# Fitting a minibinder to a MarR family regulator

The surface this binder covers is mostly helical, with a nonpolar patch of leucine, methionine and phenylalanine, an exposed tryptophan, and positive charges from lysine and arginine. It belongs to a MarR family transcriptional regulator from Actinomycetota.

Target sequence: MPAHPTRSQVTAAEVWRLLLTCAMSQFGRTASLAQELGLTPGHAKALLALDPDEPQAMGTLAQDFACDASTITWLVDRLEERGLVERKGLKDDRRVKTIALTPEGVKAKHSLEARMYEPPEFISDLDGDVLESLHKVLGGLVAAAKTDGTS

Starting binder, 70 residues: PLSSFIFELLSSKDPEKEYREFTKEMFKAFRKLDKAMKENDKEEIKELSEEVEEFEKIDFILKIILKLRQ

Co-folded model of the target and the binder:
């Protein structure tokens, strides 16, 4: 009984490399929309990280981006200048600054998200049977990744 | 080259610290691009946009590595 895959088998490493390659090939799309909004990609990422329903502490954003307070201030200042966010004091401690999306910020966030999720033509052009197969497999991988992420 | 951050993170005993070093460089690139956009310097915007895109690709890889090393 052979202990190794047959010649026609696809390896897990090759699949992983292909997934990463496809994802990375698409990074320019969000940047062009960010520029249309007068934002750098970093500012757009900050906008995408904000919750439309909950104001968020600036310290939490700094941790999420692995950057210092001056960098988060710079990112937020640009968004506030554009009317996309506003600074608020926390009810119980006005010294704690929180950042909230404005109605225009929510619209901008949703526009960025819609652009991120538009499929490129090499996905849209796949046969329906292939799309169904990919959906099943990738959905299972996403579910598995969520359980592994709890460590 | 930016790809050296991948090796440094993979071999690091403190990957969170190495990632913070990478983000420092990434946000420097973001600031340069923001300045070029404010000055409407089309040639600089094009060059810096390509550099920022490379930082975004490396950031994506580094975040995956950080998650795997948890």
């Amino acid at each position: 009984m052979p202990a190794h895959p047959t010649r026609s088998q696809v390896t897990a490493a090759e699949v992983w490399r292909l997934l990463l390659t496809c994802a990375m090939s698409q990074f320019g799309r969000t940047a062009s929309l960010a520029q249309e909004l007068g934002l750098t990609p970093g500012h757009a990422k900050a906008l995408l990280a904000l919750d439309p329903d909950e104001p968020q502490a600036m310290g939490t954003l700094a941790q999420d981006f692995a950057c210092d307070a001056s960098t988060i201030t710079w990112l937020v200042d640009r968004l506030e200048e554009r009317g996309l966010v506003e600074r608020k004091g926390l009810k119980d401690d006005r010294r704690v600054k929180t950042i909230a999306l404005t109605p225009e910020g929510v619209k901008a966030k949703h526009s960025l998200e819609a652009r991120m999720y538009e499929p490129p033509e090499f996905i849209s052009d796949l046969d329906g049977d292939v799309l169904e197969s990919l959906h099943k497999v990738l959905g299972g991988l996403v579910a598995a990744a969520k359980t592994d992420g709890t460590s | 080259p930016l790809s050296s951050f991948i090796f440094e993170l993979l071999s690091s005993k403190d990957p969170e610290k190495e990632y913070r070093e990478f983000t420092k460089e990434m946000f420097k690139a973001f600031r340069k691009l923001d300045k070029a956009m404010k000055e409407n310097d089309k040639e600089e915007i094009k060059e810096l946009s390509e550099e920022v895109e490379e930082f975004e690709k490396i950031d994506f890889i580094l975040k995956i590595i950080l998650k795997l090393r948890q």

All structures and outcomes here are computed predictions, untested by experiment.

The binder's second helix lays Phe27, Phe30, Arg31 and Asp34 across the region around target Trp74. Its third helix sets Phe60 on the nonpolar patch and pairs Glu56 and Asp59 with target Lys45. Each candidate is made from the current lead, initially this starting design, and compared with it.

## K38Y+V52M

Does K38Y+V52M improve recognition of the target? No, predicted recognition worsens.

Binder Lys38 rests against target Arg78 despite their like charges, and binder Val52 against target Pro41. Neither replacement keeps a steady contact, and the binder's Glu56 loses its salt bridge. Either mutation could be responsible, and both are dropped.

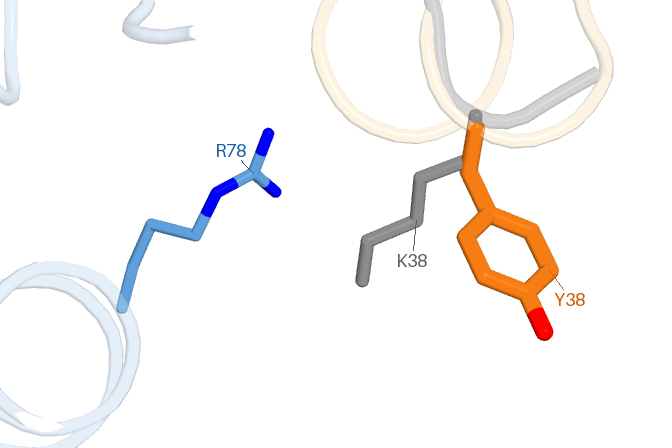
K38Y beside target Arg78, with the old side chain gray, the new one orange and the target blue. The close-ups each come from a single predicted structure, whose polar contacts are dashed; a bond that most other predictions lack is treated as absent in the text.

## E8A

Does E8A retain, exceed or fall short of the current lead's binding? It is predicted to retain it.

Neither glutamate nor alanine at this first-helix position makes steady contact with the target, which probably explains the tie. Binder Met37 gains a contact with target Thr40, but the lead stays.

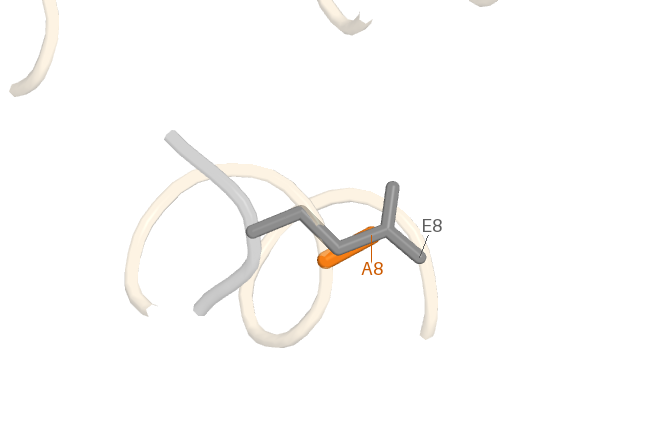
E8A, with no target residue near enough to draw.

## K57R

Which tag suits K57R: better, worse or tie? The prediction is a tie.

Lys57, on the binder's third helix, lies against target Met24 and Phe27. Arginine keeps the charge and the Phe27 contact, so touching Met24 from here seems dispensable. Lysine stays.

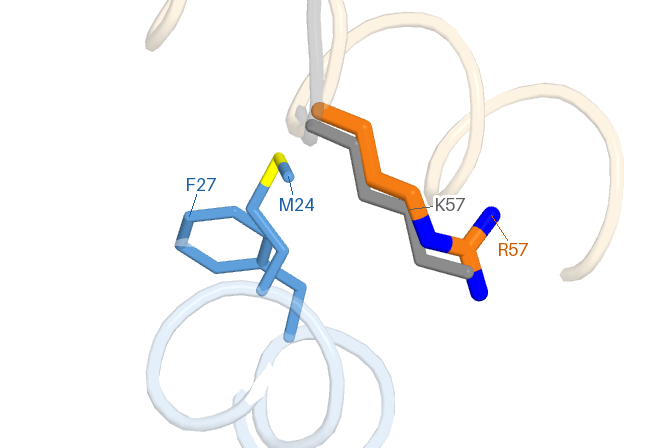
K57R with target Met24 and Phe27.

## K38A

Can you tell me whether K38A binds better than, worse than or the same as the current lead? About the same, as modelled.

Alanine removes the positive charge beside target Arg78, but also most of the contact, so the effects may cancel. Elsewhere, binder Glu53 reaches target Phe27 and binder Glu56 loses its salt bridge. The mutation is not kept.

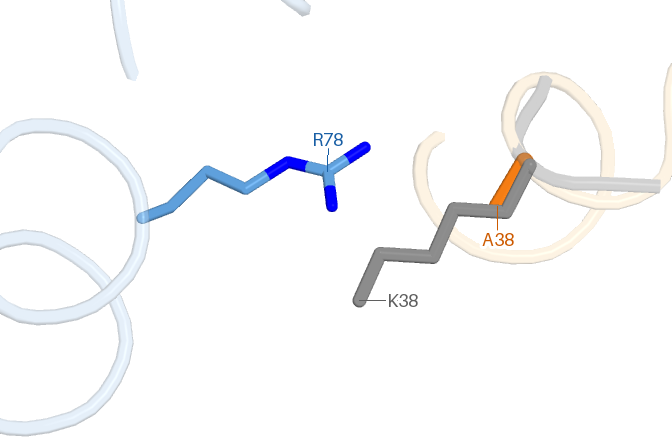
K38A with target Arg78.

## R20Y+D59E

Is the target better recognized with R20Y+D59E? No, computed recognition is essentially unaffected.

Tyr20, on the binder's second helix, keeps arginine's contact with target Ala66 and adds Cys67. Binder Glu59 pairs with target Lys45 as aspartate does, while binder Glu56 lets go of it. Wider contact need not bring an advantage, and the lead is unchanged.

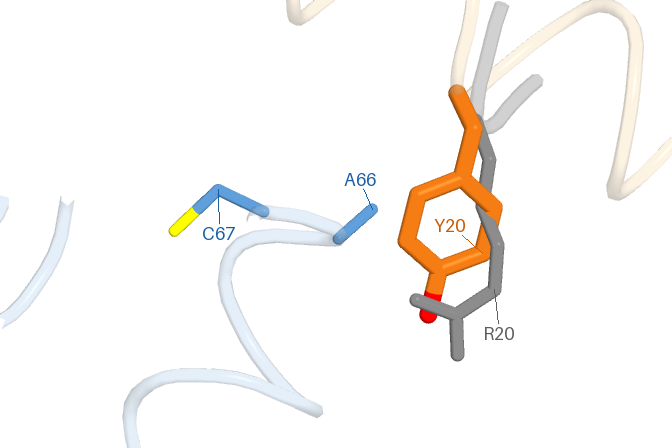
R20Y with target Ala66 and Cys67.

## F27Y+F60A

Will F27Y+F60A match, surpass or fall below the current lead? Its predicted binding falls below.

Binder Tyr27 gains a hydrogen bond to the backbone of target Phe65 but leaves Leu75. Binder Phe60 spans target Leu20, Ala23, Met24 and Phe27, whereas alanine reaches only Phe27. Uncovering this patch is a plausible cost, though the pair cannot isolate it. The candidate is dropped.

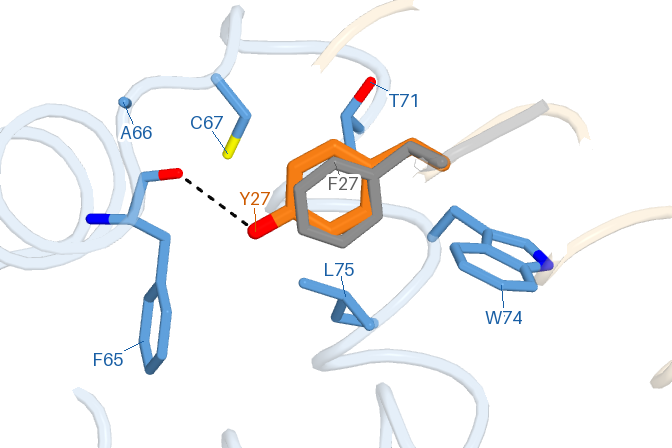
F27Y with target Phe65, Cys67, Thr71 and Leu75.

## V52R

Would you tag V52R better, worse or tie? Worse, by a large predicted margin.

Valine on the binder's third helix sits against target Pro41. With arginine, no reliable binding arrangement emerges, so there are no new contacts to read. A long, charged side chain may not suit this small nonpolar contact. Valine stays.

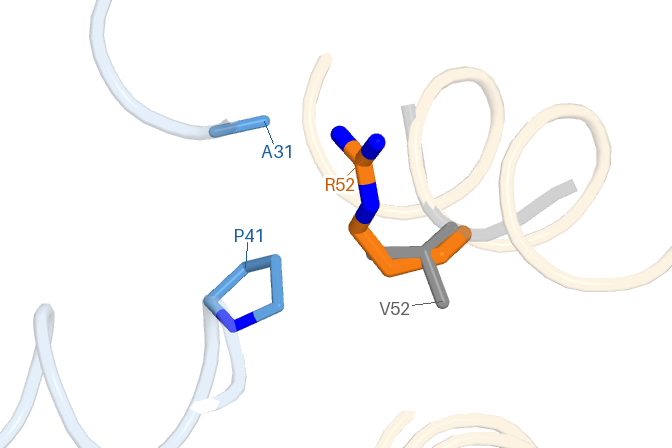
V52R with target Ala31 and Pro41.

## R31D+K38E

Is R31D+K38E better, worse or the same for binding the target? Far worse, in the prediction.

In the lead, binder Arg31 hydrogen-bonds to target Thr71 and lies against Trp74. Glutamate at binder position 38 could in principle attract target Arg78, but this complex cannot be modelled with confidence. Aspartate may be too short to replace arginine, though the blame cannot be divided. Neither is kept.

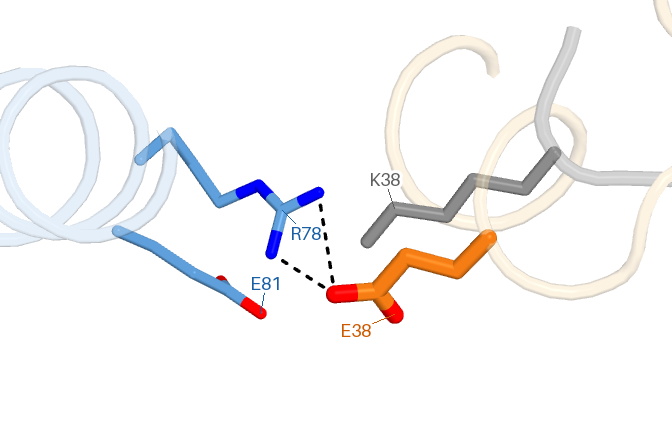
K38E with target Arg78 and Glu81.

## E56R+I64L

Does E56R+I64L confer improved recognition? No, modelled recognition declines.

Binder Arg56 still touches target Pro41 and adds Phe27, but cannot form glutamate's salt bridge with Lys45. Binder Leu64 meets target Trp16, as isoleucine does. Earlier candidates lose that bridge and still tie, so the cost may lie in bringing a positive charge near the lysine. Both mutations are discarded.

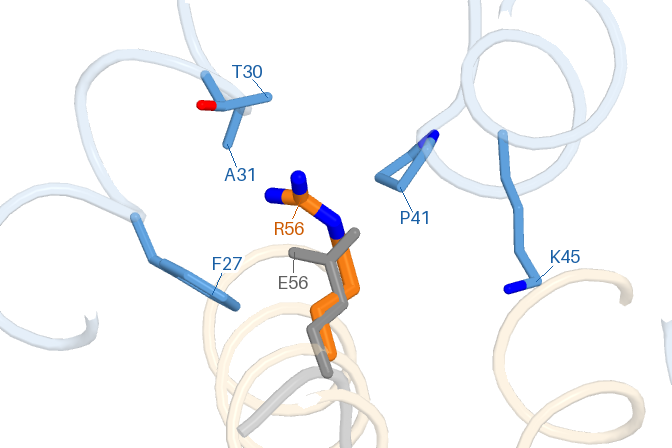
E56R with target Phe27, Pro41 and Lys45.

## F5Y+E21K

Does F5Y+E21K keep, exceed or fall short of the current lead's binding? It is expected to keep it.

These positions, on the binder's first and second helices, have no steady target contact before or after. That is probably why even a charge reversal passes unnoticed. The lead stands.

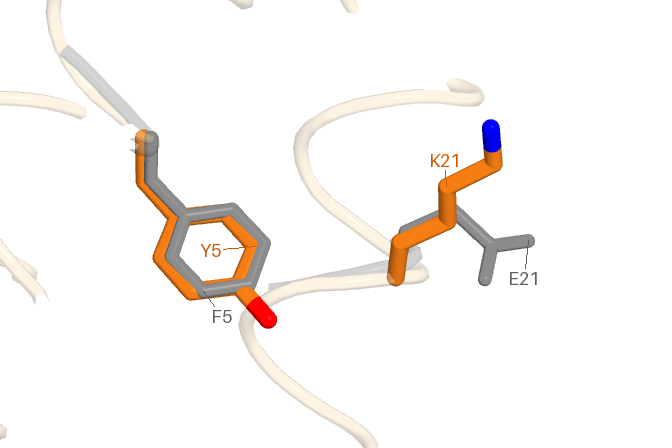
F5Y+E21K, with no target residue within drawing distance.

## F60G

Better, worse or tie: where does F60G belong? The computed answer is worse.

Without a side chain, binder position 60 only grazes target Phe27 and abandons Leu20, Ala23 and Met24. Other contacts shift, with binder Ile64 reaching target Leu20 and binder Lys57 leaving target Met24. This single mutation suggests that covering the patch matters, and phenylalanine stays.

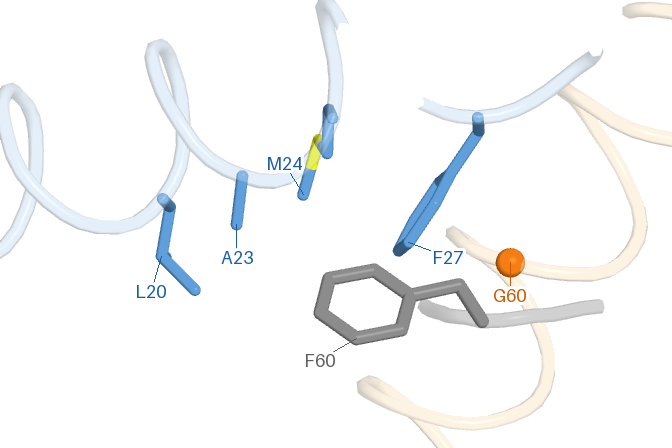
F60G with target Leu20, Ala23, Met24 and Phe27.

## S49Q+F60L

Can you say whether S49Q+F60L binds better, worse or the same? It is predicted to bind worse.

Position 49, on the binder's third helix, only brushes target Gln35 with either residue. Binder Leu60 holds target Phe27 but misses the rest of the patch, suggesting that a nonpolar side chain also needs breadth here. Neither mutation is carried forward.

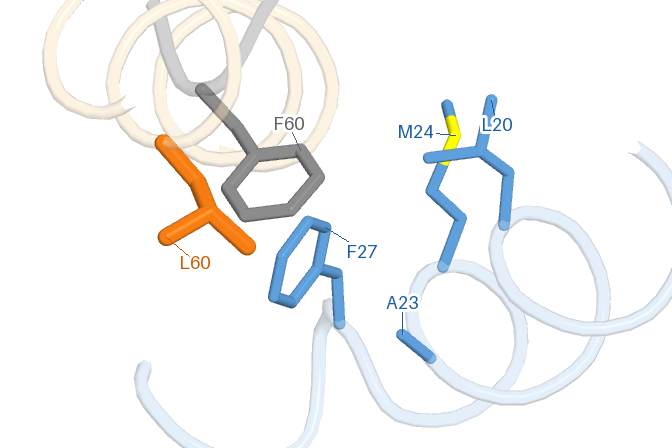
F60L with target Leu20, Ala23, Met24 and Phe27.

## R31L

Does R31L help the binder recognize its target? No, predicted recognition worsens sharply.

Leucine still lies against target Trp74 but cannot make arginine's hydrogen bond to Thr71. Nonpolar contact alone seems insufficient, and arginine's reach, charge or hydrogen bonding may each matter. Arginine stays.

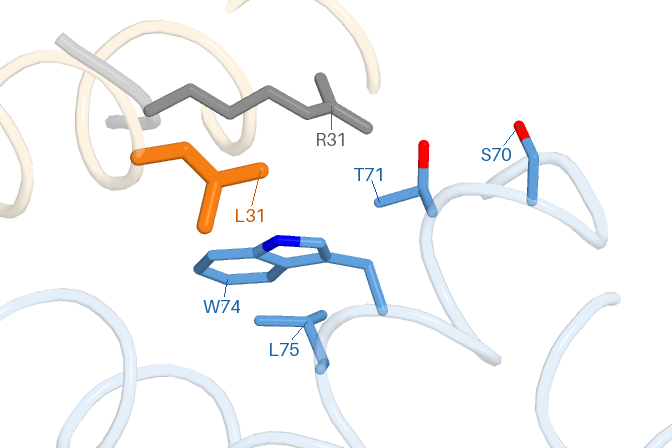
R31L with target Ser70, Thr71, Trp74 and Leu75.

## F60K

Will F60K retain, exceed or fall short of the current lead's binding? It falls far short in the model.

Lysine replaces the binder's ring on the nonpolar patch, and no trustworthy placement is found. Burying a charge among target Leu20, Met24 and Phe27 would probably be costly. The lead is unchanged.

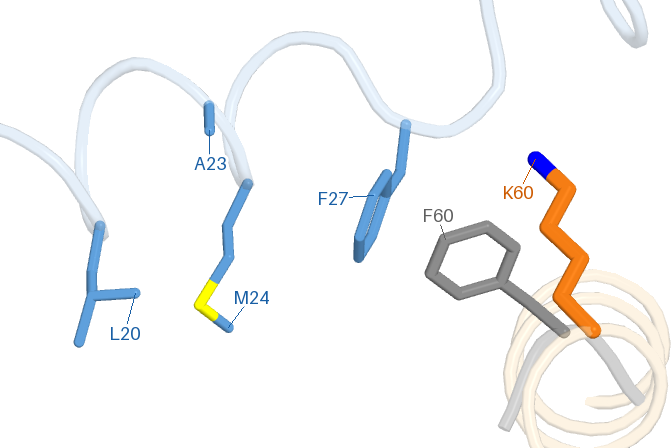
F60K with target Leu20, Ala23, Met24 and Phe27.

## R31F+D34W

How would you tag R31F+D34W: better, worse or tie? Much worse, as computed.

Binder Asp34 normally touches target Thr40 and Trp74 and forms a salt bridge with Arg78. Here both it and binder Arg31 become bulky aromatics, and the binder's position becomes uncertain. Crowding or lost polar interactions could be responsible. Both mutations are dropped.

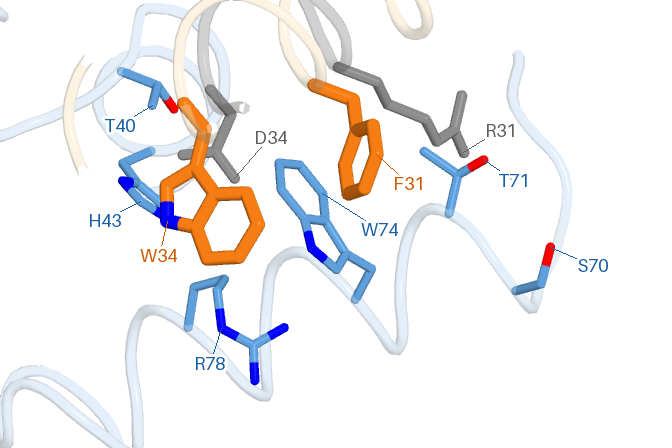
R31F+D34W with target Thr40, Thr71, Trp74 and Arg78.

## D34Q

Is D34Q better than, worse than or the same as the current lead? Its expected binding is about the same.

Glutamine gives up target Thr40 and the Arg78 salt bridge, but stays against Trp74 and hydrogen-bonds to it. Binder Phe30 and Glu53 also gain contacts, with target Pro41 and Phe27 respectively. These gains may offset the losses. Aspartate remains.

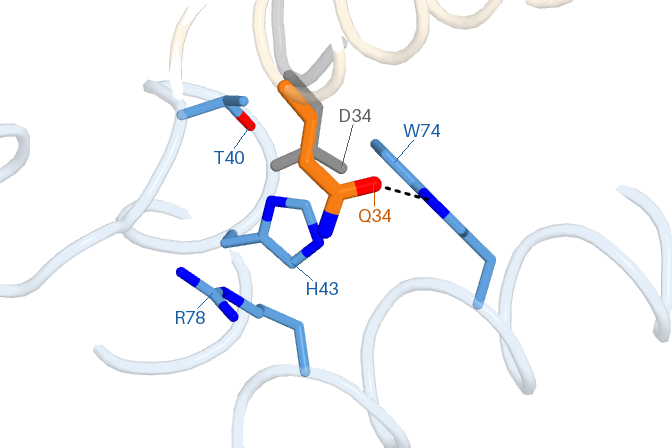
D34Q with target Thr40, His43, Trp74 and Arg78.

## F27Y+L68R

Does F27Y+L68R confer improved recognition of the target? Yes, predicted recognition improves.

Binder Tyr27 keeps phenylalanine's contacts with target Cys67 and Thr71, loses Leu75, and hydrogen-bonds to the Phe65 backbone. In the binder's terminal loop, where Leu68 has no steady contact, arginine brushes target Gln63, Asp64 and Ala66. Binder Phe60 slips off target Ala23.

The new hydroxyl may help, as may a positive charge near target Asp64, but neither mutation is tested alone. Both are carried forward, and this candidate becomes the current lead.

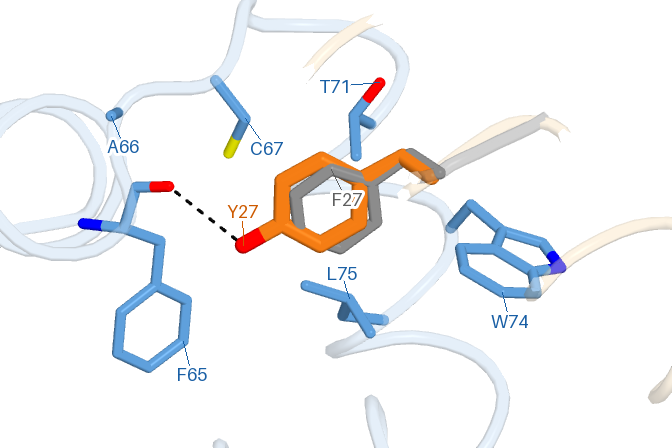
F27Y with target Phe65, Cys67, Thr71 and Leu75.

## R20K+D34Y

Does R20K+D34Y equal, exceed or trail the current lead? Its predicted binding trails far behind.

Binder Lys20 keeps little of arginine's contact with target Ala66. Binder Tyr34 touches target Thr40, His43, Trp74 and Arg78 but forms no salt bridge, and binder Phe30 loses target Trp74. Since glutamine does without that bridge, tyrosine's bulk is a likelier problem, although R20K may contribute. Neither is kept.

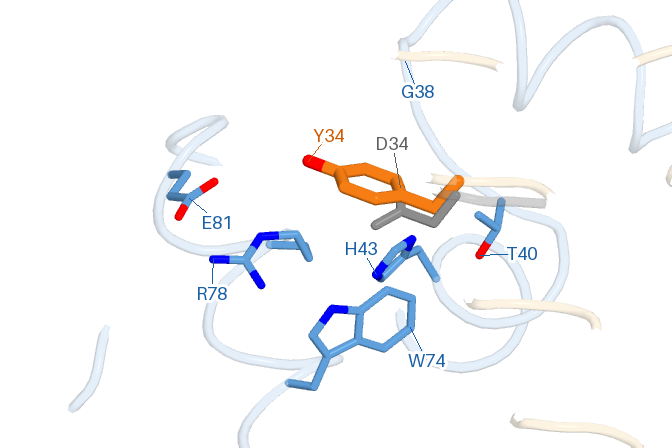
D34Y with target Thr40, His43, Trp74 and Arg78.

## F30Y

Which tag fits F30Y: better, worse or tie? Better, according to the prediction.

On the binder's second helix, tyrosine preserves phenylalanine's contacts with target Gly42 and Trp74, adds Pro41, and hydrogen-bonds to Lys45. Binder Glu56 also gains contact with target Phe27. The hydroxyl appears to find a polar partner without sacrificing the ring's fit, and the mutation joins the current lead.

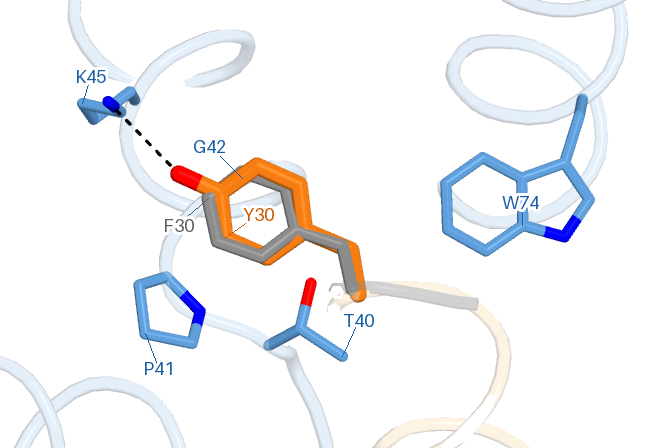
F30Y with target Pro41, Gly42, Lys45 and Trp74.

## What this target wants from a binder

The overall best design carries F27Y+F30Y+L68R. Its interface is modelled with confidence, and it is predicted to bind far better than the start.

Final sequence: PLSSFIFELLSSKDPEKEYREFTKEMYKAYRKLDKAMKENDKEEIKELSEEVEEFEKIDFILKIILKRRQ

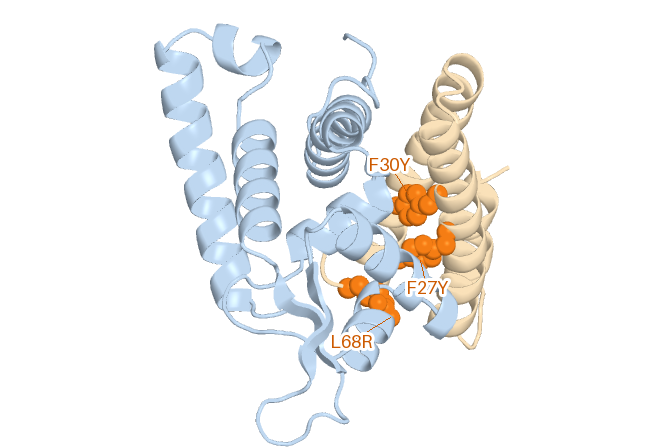
The whole final complex, with the target pale blue, the binder pale orange and the side chains of F27Y+F30Y+L68R as orange spheres.

On the binder's second helix, the predictions favor rings that also offer a hydrogen bond: Tyr30 toward target Lys45, and Tyr27 toward the target's Phe65 backbone. The evidence for Tyr27 is shared with binder Arg68, which in the final model hydrogen-bonds to the backbone of target Gln63. Binder position 31 favors arginine against target Trp74, although its bond to Thr71 is absent from the final model and so may not explain the preference. Binder position 34 suits a modest polar residue, aspartate or glutamine.

On the third helix, the predictions favor a broad Phe60 over target Leu20, Met24 and Phe27, a compact Val52 against target Pro41, and acidic residues at 56 and 59 facing target Lys45. They argue against shrinking or charging binder position 60 and against arginine at 52. With less certainty, because these mutations come in pairs, they also disfavor arginine at 56 and large aromatics at 34.